Client: How does a small protein grip a site where aromatic rings, charged side chains and a strand's backbone lie side by side? My target is a bacterial long-chain-fatty-acid--CoA ligase, and my starting design is a 66-residue minibinder.

Target: MPNPSSYVHPIHFEDFDGFQFERLVFAYHVRAERWQTLEWYGQVGGDLGRDIWGIREDDESVCIQCVNRHKLTFAKIKEDLAKVLSAPHGIPDRFRVVERGTISAGMRDKIKAHVQAAGVKHCDL

Starting binder: GMYIIEIPEEEASPETILEAIRRALGLDEDEDEIALDYAIRATYDPETRTWTIEGYDKEEWYRRHQ

Here is the predicted structure of the unmutated complex.
Amino acid sequence: MPNPSSYVHPIHFEDFDGFQFERLVFAYHVRAERWQTLEWYGQVGGDLGRDIWGIREDDESVCIQCVNRHKLTFAKIKEDLAKVLSAPHGIPDRFRVVERGTISAGMRDKIKAHVQAAGVKHCDL
Amino acid sequence: GMYIIEIPEEEASPETILEAIRRALGLDEDEDEIALDYAIRATYDPETRTWTIEGYDKEEWYRRHQ
Repeated sequence: MPNPSSYVHPIHFEDFDGFQFERLVFAYHVRAERWQTLEWYGQVGGDLGRDIWGIREDDESVCIQCVNRHKLTFAKIKEDLAKVLSAPHGIPDRFRVVERGTISAGMRDKIKAHVQAAGVKHCDL
Repeated sequence: GMYIIEIPEEEASPETILEAIRRALGLDEDEDEIALDYAIRATYDPETRTWTIEGYDKEEWYRRHQ
């Protein structure tokens, strides 16, 4: 019989790469920073389901958008931000994009400018 | 899911948090994390130094965030 470590998870938890990525991002953030609360909405329907929302110990609100494919576009960021701003939480203090791939410097500048123009104090890429 | 999982801060790691998420959603080990109707909340209590991981459904989320 195969070694248990090689059976470590032949279960297909990775069948949905995007959701696995979101869970990892969530779990990492829980430990990496000091939070009052951190919520993962990726499992709750539709377009709202791709974000993580946290309140740090110092009351800073942080919206974390996970991009689980290599096709990050400015149009996608605009669309996602509009949905985030229309959600019950309102305007976050910080908007963070966690991306598997590389984002060009020009794209980073464009995204930061757009996000800050919408009233978000900080943007992390 | 209405399961509440508590993790002492010193035991919190990516692995234990991922396991707590599965338990909070009521998923068996062989069940995929495809349950799109649930959200996860992690709340930290500094007095007890304990994380609480809780699953709740979409309608409960809307009730809390009206």

Consultant: All structures and outcomes here are computed, not measured. We compare each round with the best design so far, the reference. Substituted residues are always the binder's, and the partners they touch are the target's.

Client: Leu18 rests on Arg23 and Ala27, while Tyr38 grazes Gln43 and Val44. True or false: L18A with Y38F weakens predicted binding.

Consultant: False; it barely shifts, so the reference stands. Ala18 keeps only Arg23, while Phe38 settles against Trp40 and Gly42. Gains and losses may cancel.

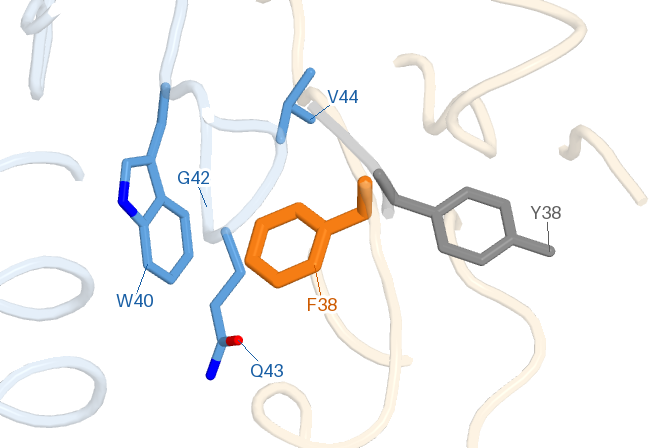
Y38F beside the target's Trp40 and Gly42, with the old side chain gray, the new one orange and target residues blue. The close-ups each come from a single predicted structure, whose polar contacts are dashed; some don't hold up in repeat predictions, and the text doesn't count them.

Client: Ile17 packs against Ala27 and Val30, Glu33 forms a salt bridge with Arg23, and Ala35 has no steady partner. Is I17T, E33I and A35V predicted to bind more or less avidly?

Consultant: Far less avidly, with no reliable placement on the target. A more polar helix face and the loss of a charge pair could both contribute.

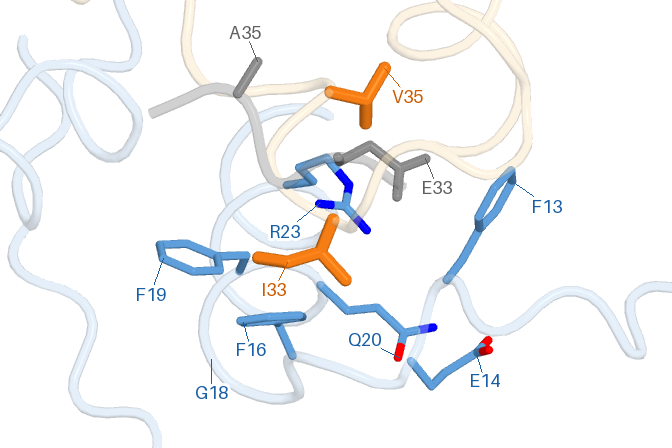
E33I and A35V, overlaid on the reference pose, near the target's Phe16, Phe19 and Arg23.

Client: Take L18A again, with E29Q and K58L. Glu29 lacks a steady partner, and Lys58 leans on Val44. True or false: predicted binding changes very little.

Consultant: False; it deteriorates sharply, and the docking becomes uncertain. L18A was tolerated earlier, so suspicion falls on its companions or the combination.

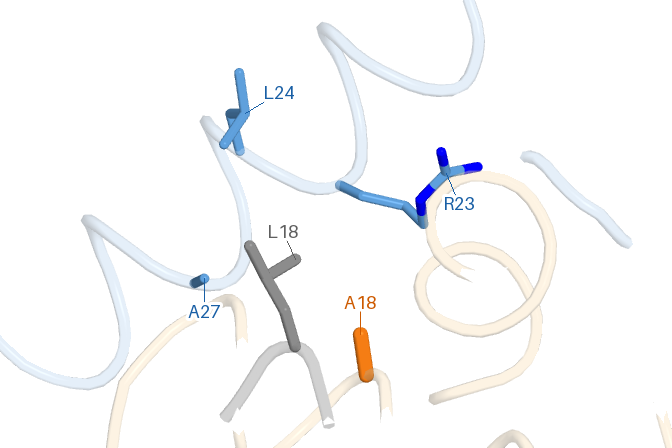
L18A, overlaid on the reference pose, near the target's Arg23 and Ala27.

Client: Tyr44 makes a backbone hydrogen bond with Gln36, and Lys58 touches Val44. Does Y44N with K58E compromise predicted binding?

Consultant: Yes, severely; no dependable complex emerges. Asparagine could still make that backbone bond, so the contacts alone don't explain it.

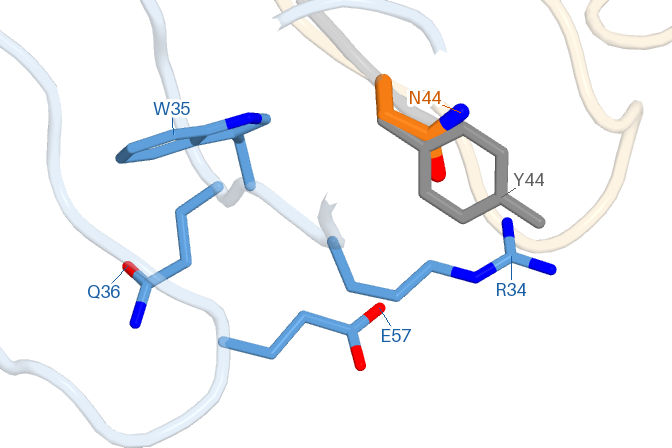
Y44N near the target's Trp35 and Gln36.

Client: Glu9 pairs with Arg34, Leu36 packs against Phe19 and Gln43, and His65 against His89. Were the binder to carry E9K, L36V and H65D, how would it fare?

Consultant: Likely worse than the reference. Lys9 puts a positive charge near Arg34, Val36 only brushes Gln43, and Asp65 has no steady partner. Repulsion and thinner packing are both plausible costs.

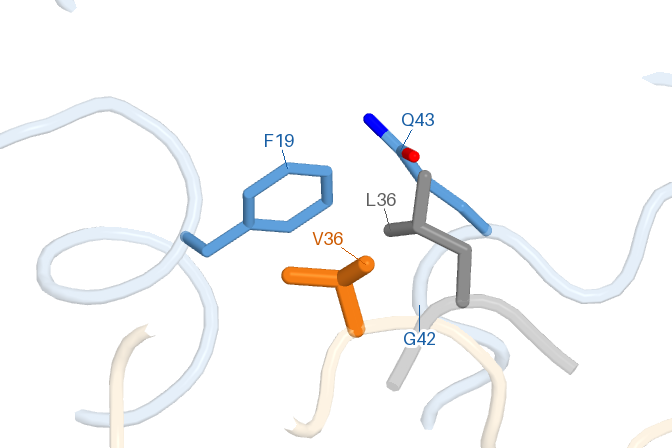
L36V near the target's Phe19 and Gln43.

Client: Glu31 has no lasting contact, and Ile34 touches Phe16. Ile40 lies against Phe26 and Trp40, pairing backbones with the latter. Is E31P, I34T and I40K predicted to bind worse?

Consultant: Yes, far worse, without a trustworthy pose. Lysine may suit that aromatic patch poorly, though the loop substitutions could share the blame.

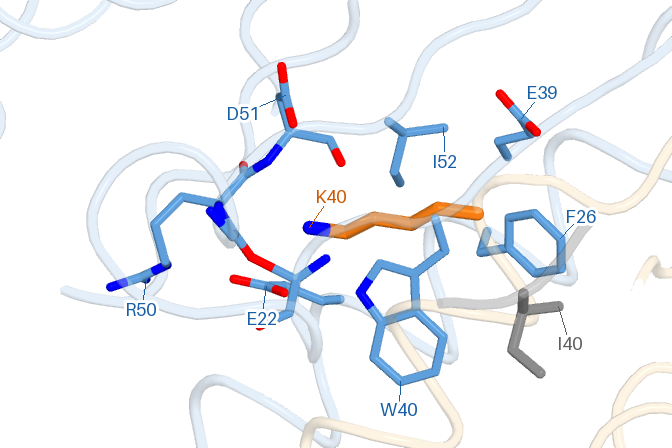
I40K, overlaid on the reference pose, near the target's Phe26 and Trp40.

Client: Arg22 has no steady partner, and Tyr56 hydrogen-bonds to Glu39. True or false: R22M with Y56R weakens predicted binding.

Consultant: True, greatly, and the binder's position is unresolved. Arginine might seem a natural partner for glutamate, but nothing here supports that pairing. The cause is unclear.

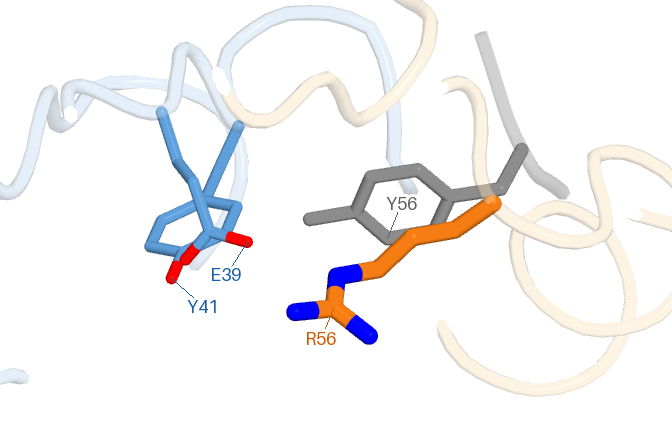
Y56R, overlaid on the reference pose, near the target's Glu39 and Tyr41.

Client: Leu36 touches Phe19 and Gln43, Ile40 meets Phe26 and Trp40, and Arg41 forms a salt bridge with Glu39. With L36S, I40F and R41D, should I expect more avid binding or less?

Consultant: Much less, with no convincing predicted arrangement. Aspartate would face another acid, and the bulky phenylalanine might crowd the target's rings.

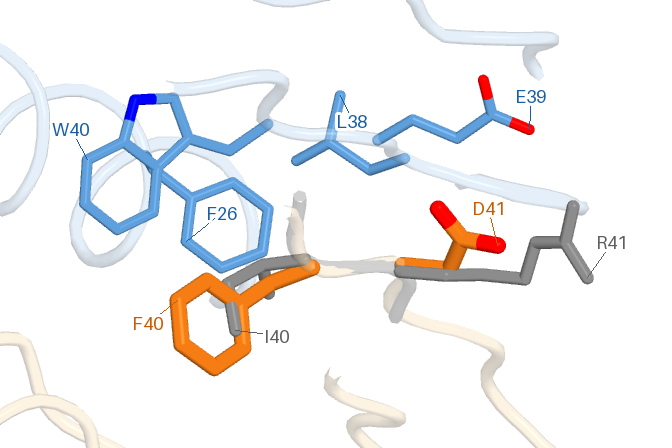
I40F and R41D near the target's Phe26, Glu39 and Trp40.

Client: Now R22F, R41E and Y56N. Arg22 has no steady contact, while Arg41 and Tyr56 both engage Glu39. True or false: predicted binding hardly changes.

Consultant: False; it falls steeply, leaving no credible docking. Replacing both partners of Glu39, one with a like charge, probably contributes.

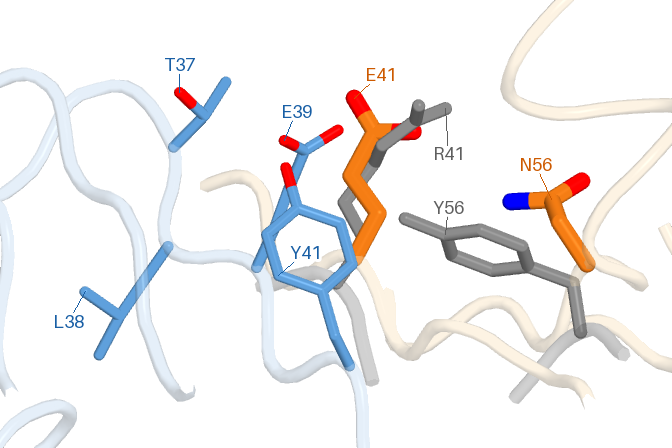
R41E and Y56N near the target's Glu39 and Tyr41.

Client: Does E31D, R41F and Y56F compromise predicted binding? It alters uninvolved Glu31 and those same two partners of Glu39.

Consultant: Yes, it does, and the pose is again uncertain. Phenylalanine offers neither a charge nor a hydroxyl, so losing the polar partners may hurt even without repulsion.

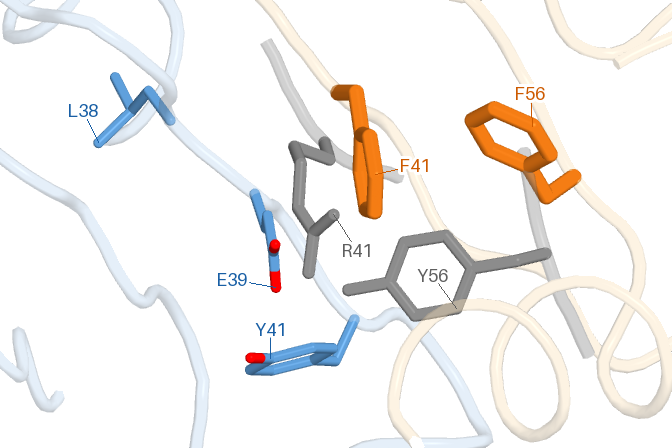
R41F and Y56F near the target's Glu39 and Tyr41.

Client: Ile34 meets Phe16, and Ile40 meets Phe26 and Trp40. How would I34K with I40E fare?

Consultant: Likely worse than the reference. The binder shifts, and Lys34 finds no steady partner. Glu40 keeps the aromatic contacts and gains a salt bridge with Arg23, but the binder's Glu33 loses its own. The new bridge may not repay the cost of placing a charge among rings.

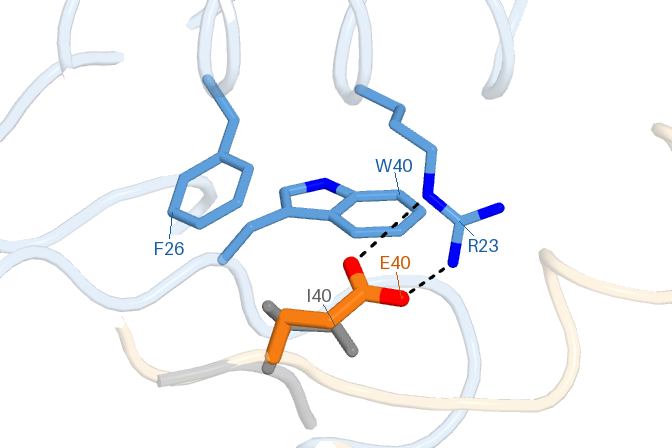
I40E near the target's Arg23, Phe26 and Trp40.

Client: Pair I40E instead with L36E, replacing the leucine against Phe19 and Gln43. Is predicted binding worse than the reference's?

Consultant: Yes, far worse, and no pose is secure. Two nonpolar contacts become acids, which are probably costly to strip of water.

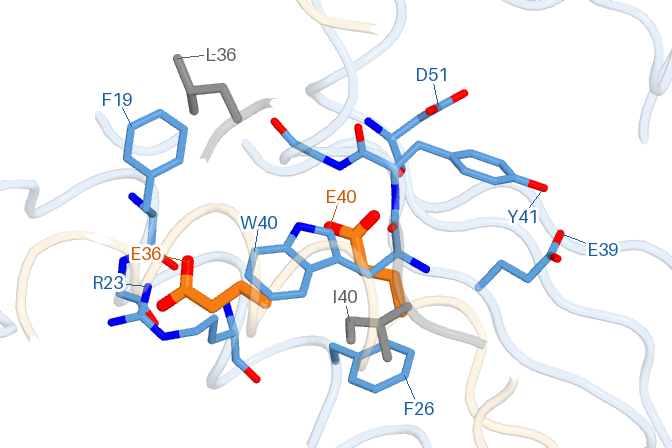
I40E and L36E, overlaid on the reference pose, near the target's Phe19, Phe26 and Trp40.

Client: Ile34 packs against Phe16, and Ala39 just reaches Trp40 and Tyr41. True or false: I34P with A39V makes a weaker predicted binder.

Consultant: False; it becomes much stronger, and this is the new reference. The pose shifts, Val39 packs against Tyr41, and Pro34 has no steady partner. The binder's Asp32 gains a hydrogen bond with Arg23 involving backbone, and its Asp37 meets Gln43. Valine favors strands and proline stiffens loops, so either could help; their effects can't be separated.

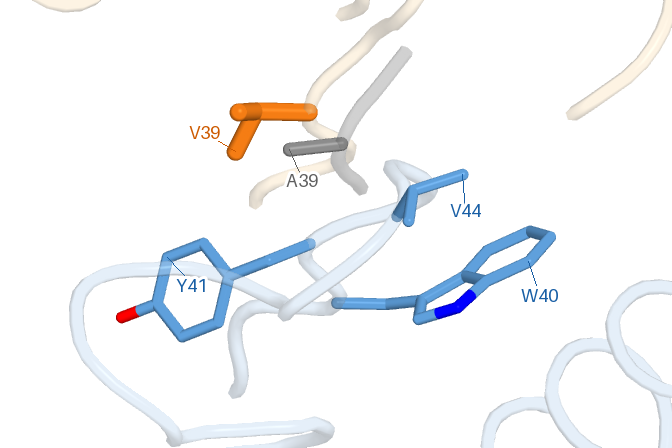
A39V near the target's Trp40 and Tyr41.

Client: In this reference, Leu18 touches Arg23 and Ala27, Ile40 touches Phe26 and Trp40, and Tyr56 has no steady partner. Is L18A, I40V and Y56M predicted to bind more or less avidly?

Consultant: Far less avidly. The binder moves, Ala18 only skims Arg23, Val40 only skims Trp40, and Met56 stays unengaged. Trimming two neighboring contacts at once may loosen the fit, though Y56M could also matter.

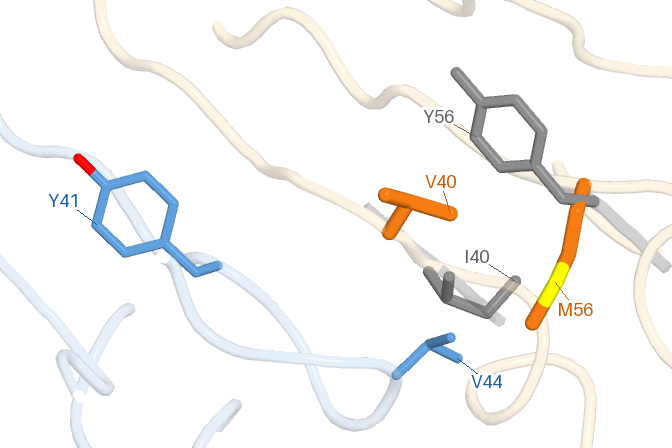
I40V and Y56M, with the old binder overlaid on the new pose, and the target's Tyr41 and Val44.

Client: Asp37 touches Gln43. Tyr38 packs against Trp40 and Gly42, pairing backbones with the glycine, and Trp51 covers Val30 and Trp35. True or false: D37N, Y38F and W51Y changes predicted binding very little.

Consultant: True, so the reference stays. Asn37 hydrogen-bonds to the backbone of Val44, Phe38 adds Phe19 and Gln43, and Tyr51 trades Trp35 for packing and a hydrogen bond with Arg31. Losses elsewhere, including the bond from the binder's Asp32 to Arg23, may offset these gains.

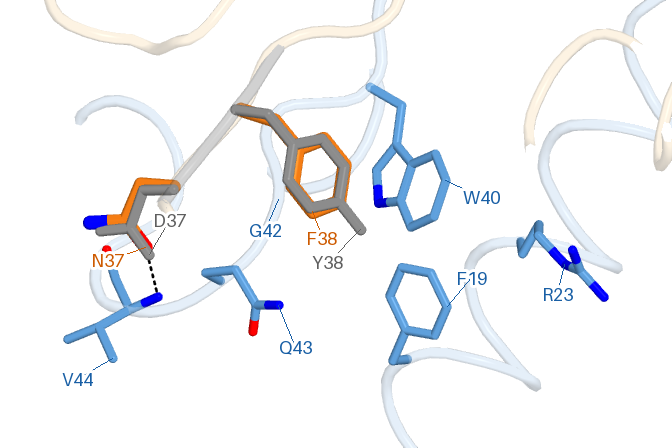
Y38F and D37N near the target's Phe19, Gly42, Gln43 and Val44.

Client: Try Y38F and W51Y with I40V instead, again replacing the isoleucine against Phe26 and Trp40. Does that compromise predicted binding?

Consultant: No, it's an improvement, and all three are kept. Phe38 adds Phe19, Val40 holds both rings and its backbone pairing, and Tyr51 packs against Val30 and Arg31. The binder's Ala12 and Ile17 also pack against Arg31. Valine may let the surfaces settle together while Leu18 remains, but no variant isolates it.

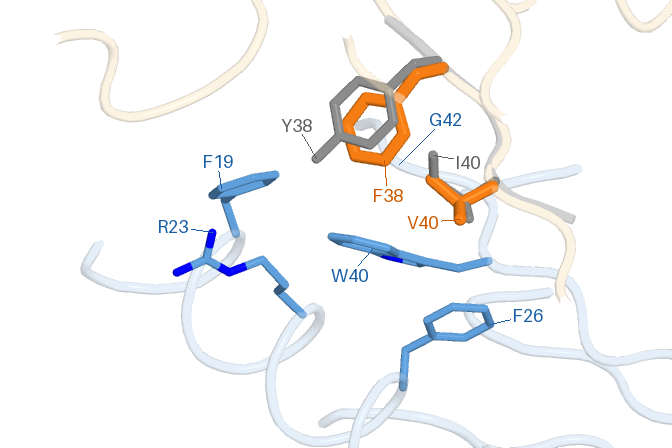
Y38F and I40V near the target's Phe19, Phe26 and Trp40.

Client: Which design is best overall?

Consultant: That last one, carrying I34P, Y38F, A39V, I40V and W51Y. Its interface is confidently modelled, and its predicted binding is far better than the starting design's.

Final binder: GMYIIEIPEEEASPETILEAIRRALGLDEDEDEPALDFVVRATYDPETRTYTIEGYDKEEWYRRHQ

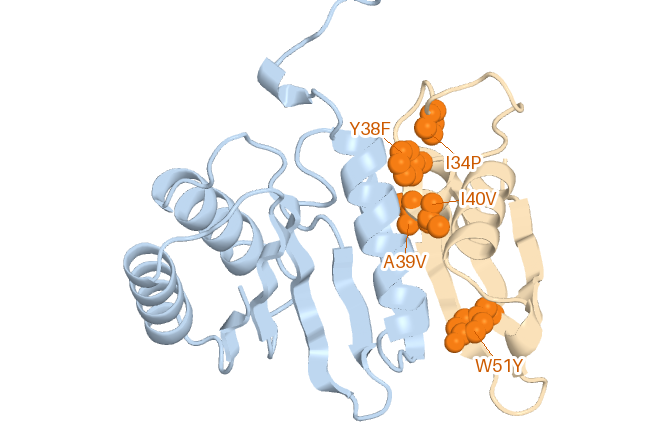
The final complex, with the target pale blue, the binder pale orange and the substituted side chains as orange spheres.

Client: What does this target want from a binder?

Consultant: The predictions favor a strand whose backbone, at binder positions 38, 40 and 42, pairs with the target's Gly42, Trp40 and Leu38. Its side chains should be mostly nonpolar: Phe38 toward the target's Phe19 and Trp40, Val39 against Tyr41, and a compact Val40 against Phe26 and Trp40. The binder's Arg41 supplies a positive partner for the target's Glu39.

Alongside, they favor the binder's nonpolar Ile17, Leu18 and Ile21 covering the target helix from Arg23 to Arg31, an aromatic at binder position 51 against Val30 and Arg31, and Pro34 in the loop, which ends up against Phe19.

They disfavor variants that put a charge at binder position 40, give up Arg41, bring like charges together, or shrink positions 18 and 40 at once. Because the substitutions came in groups, these preferences remain inferences.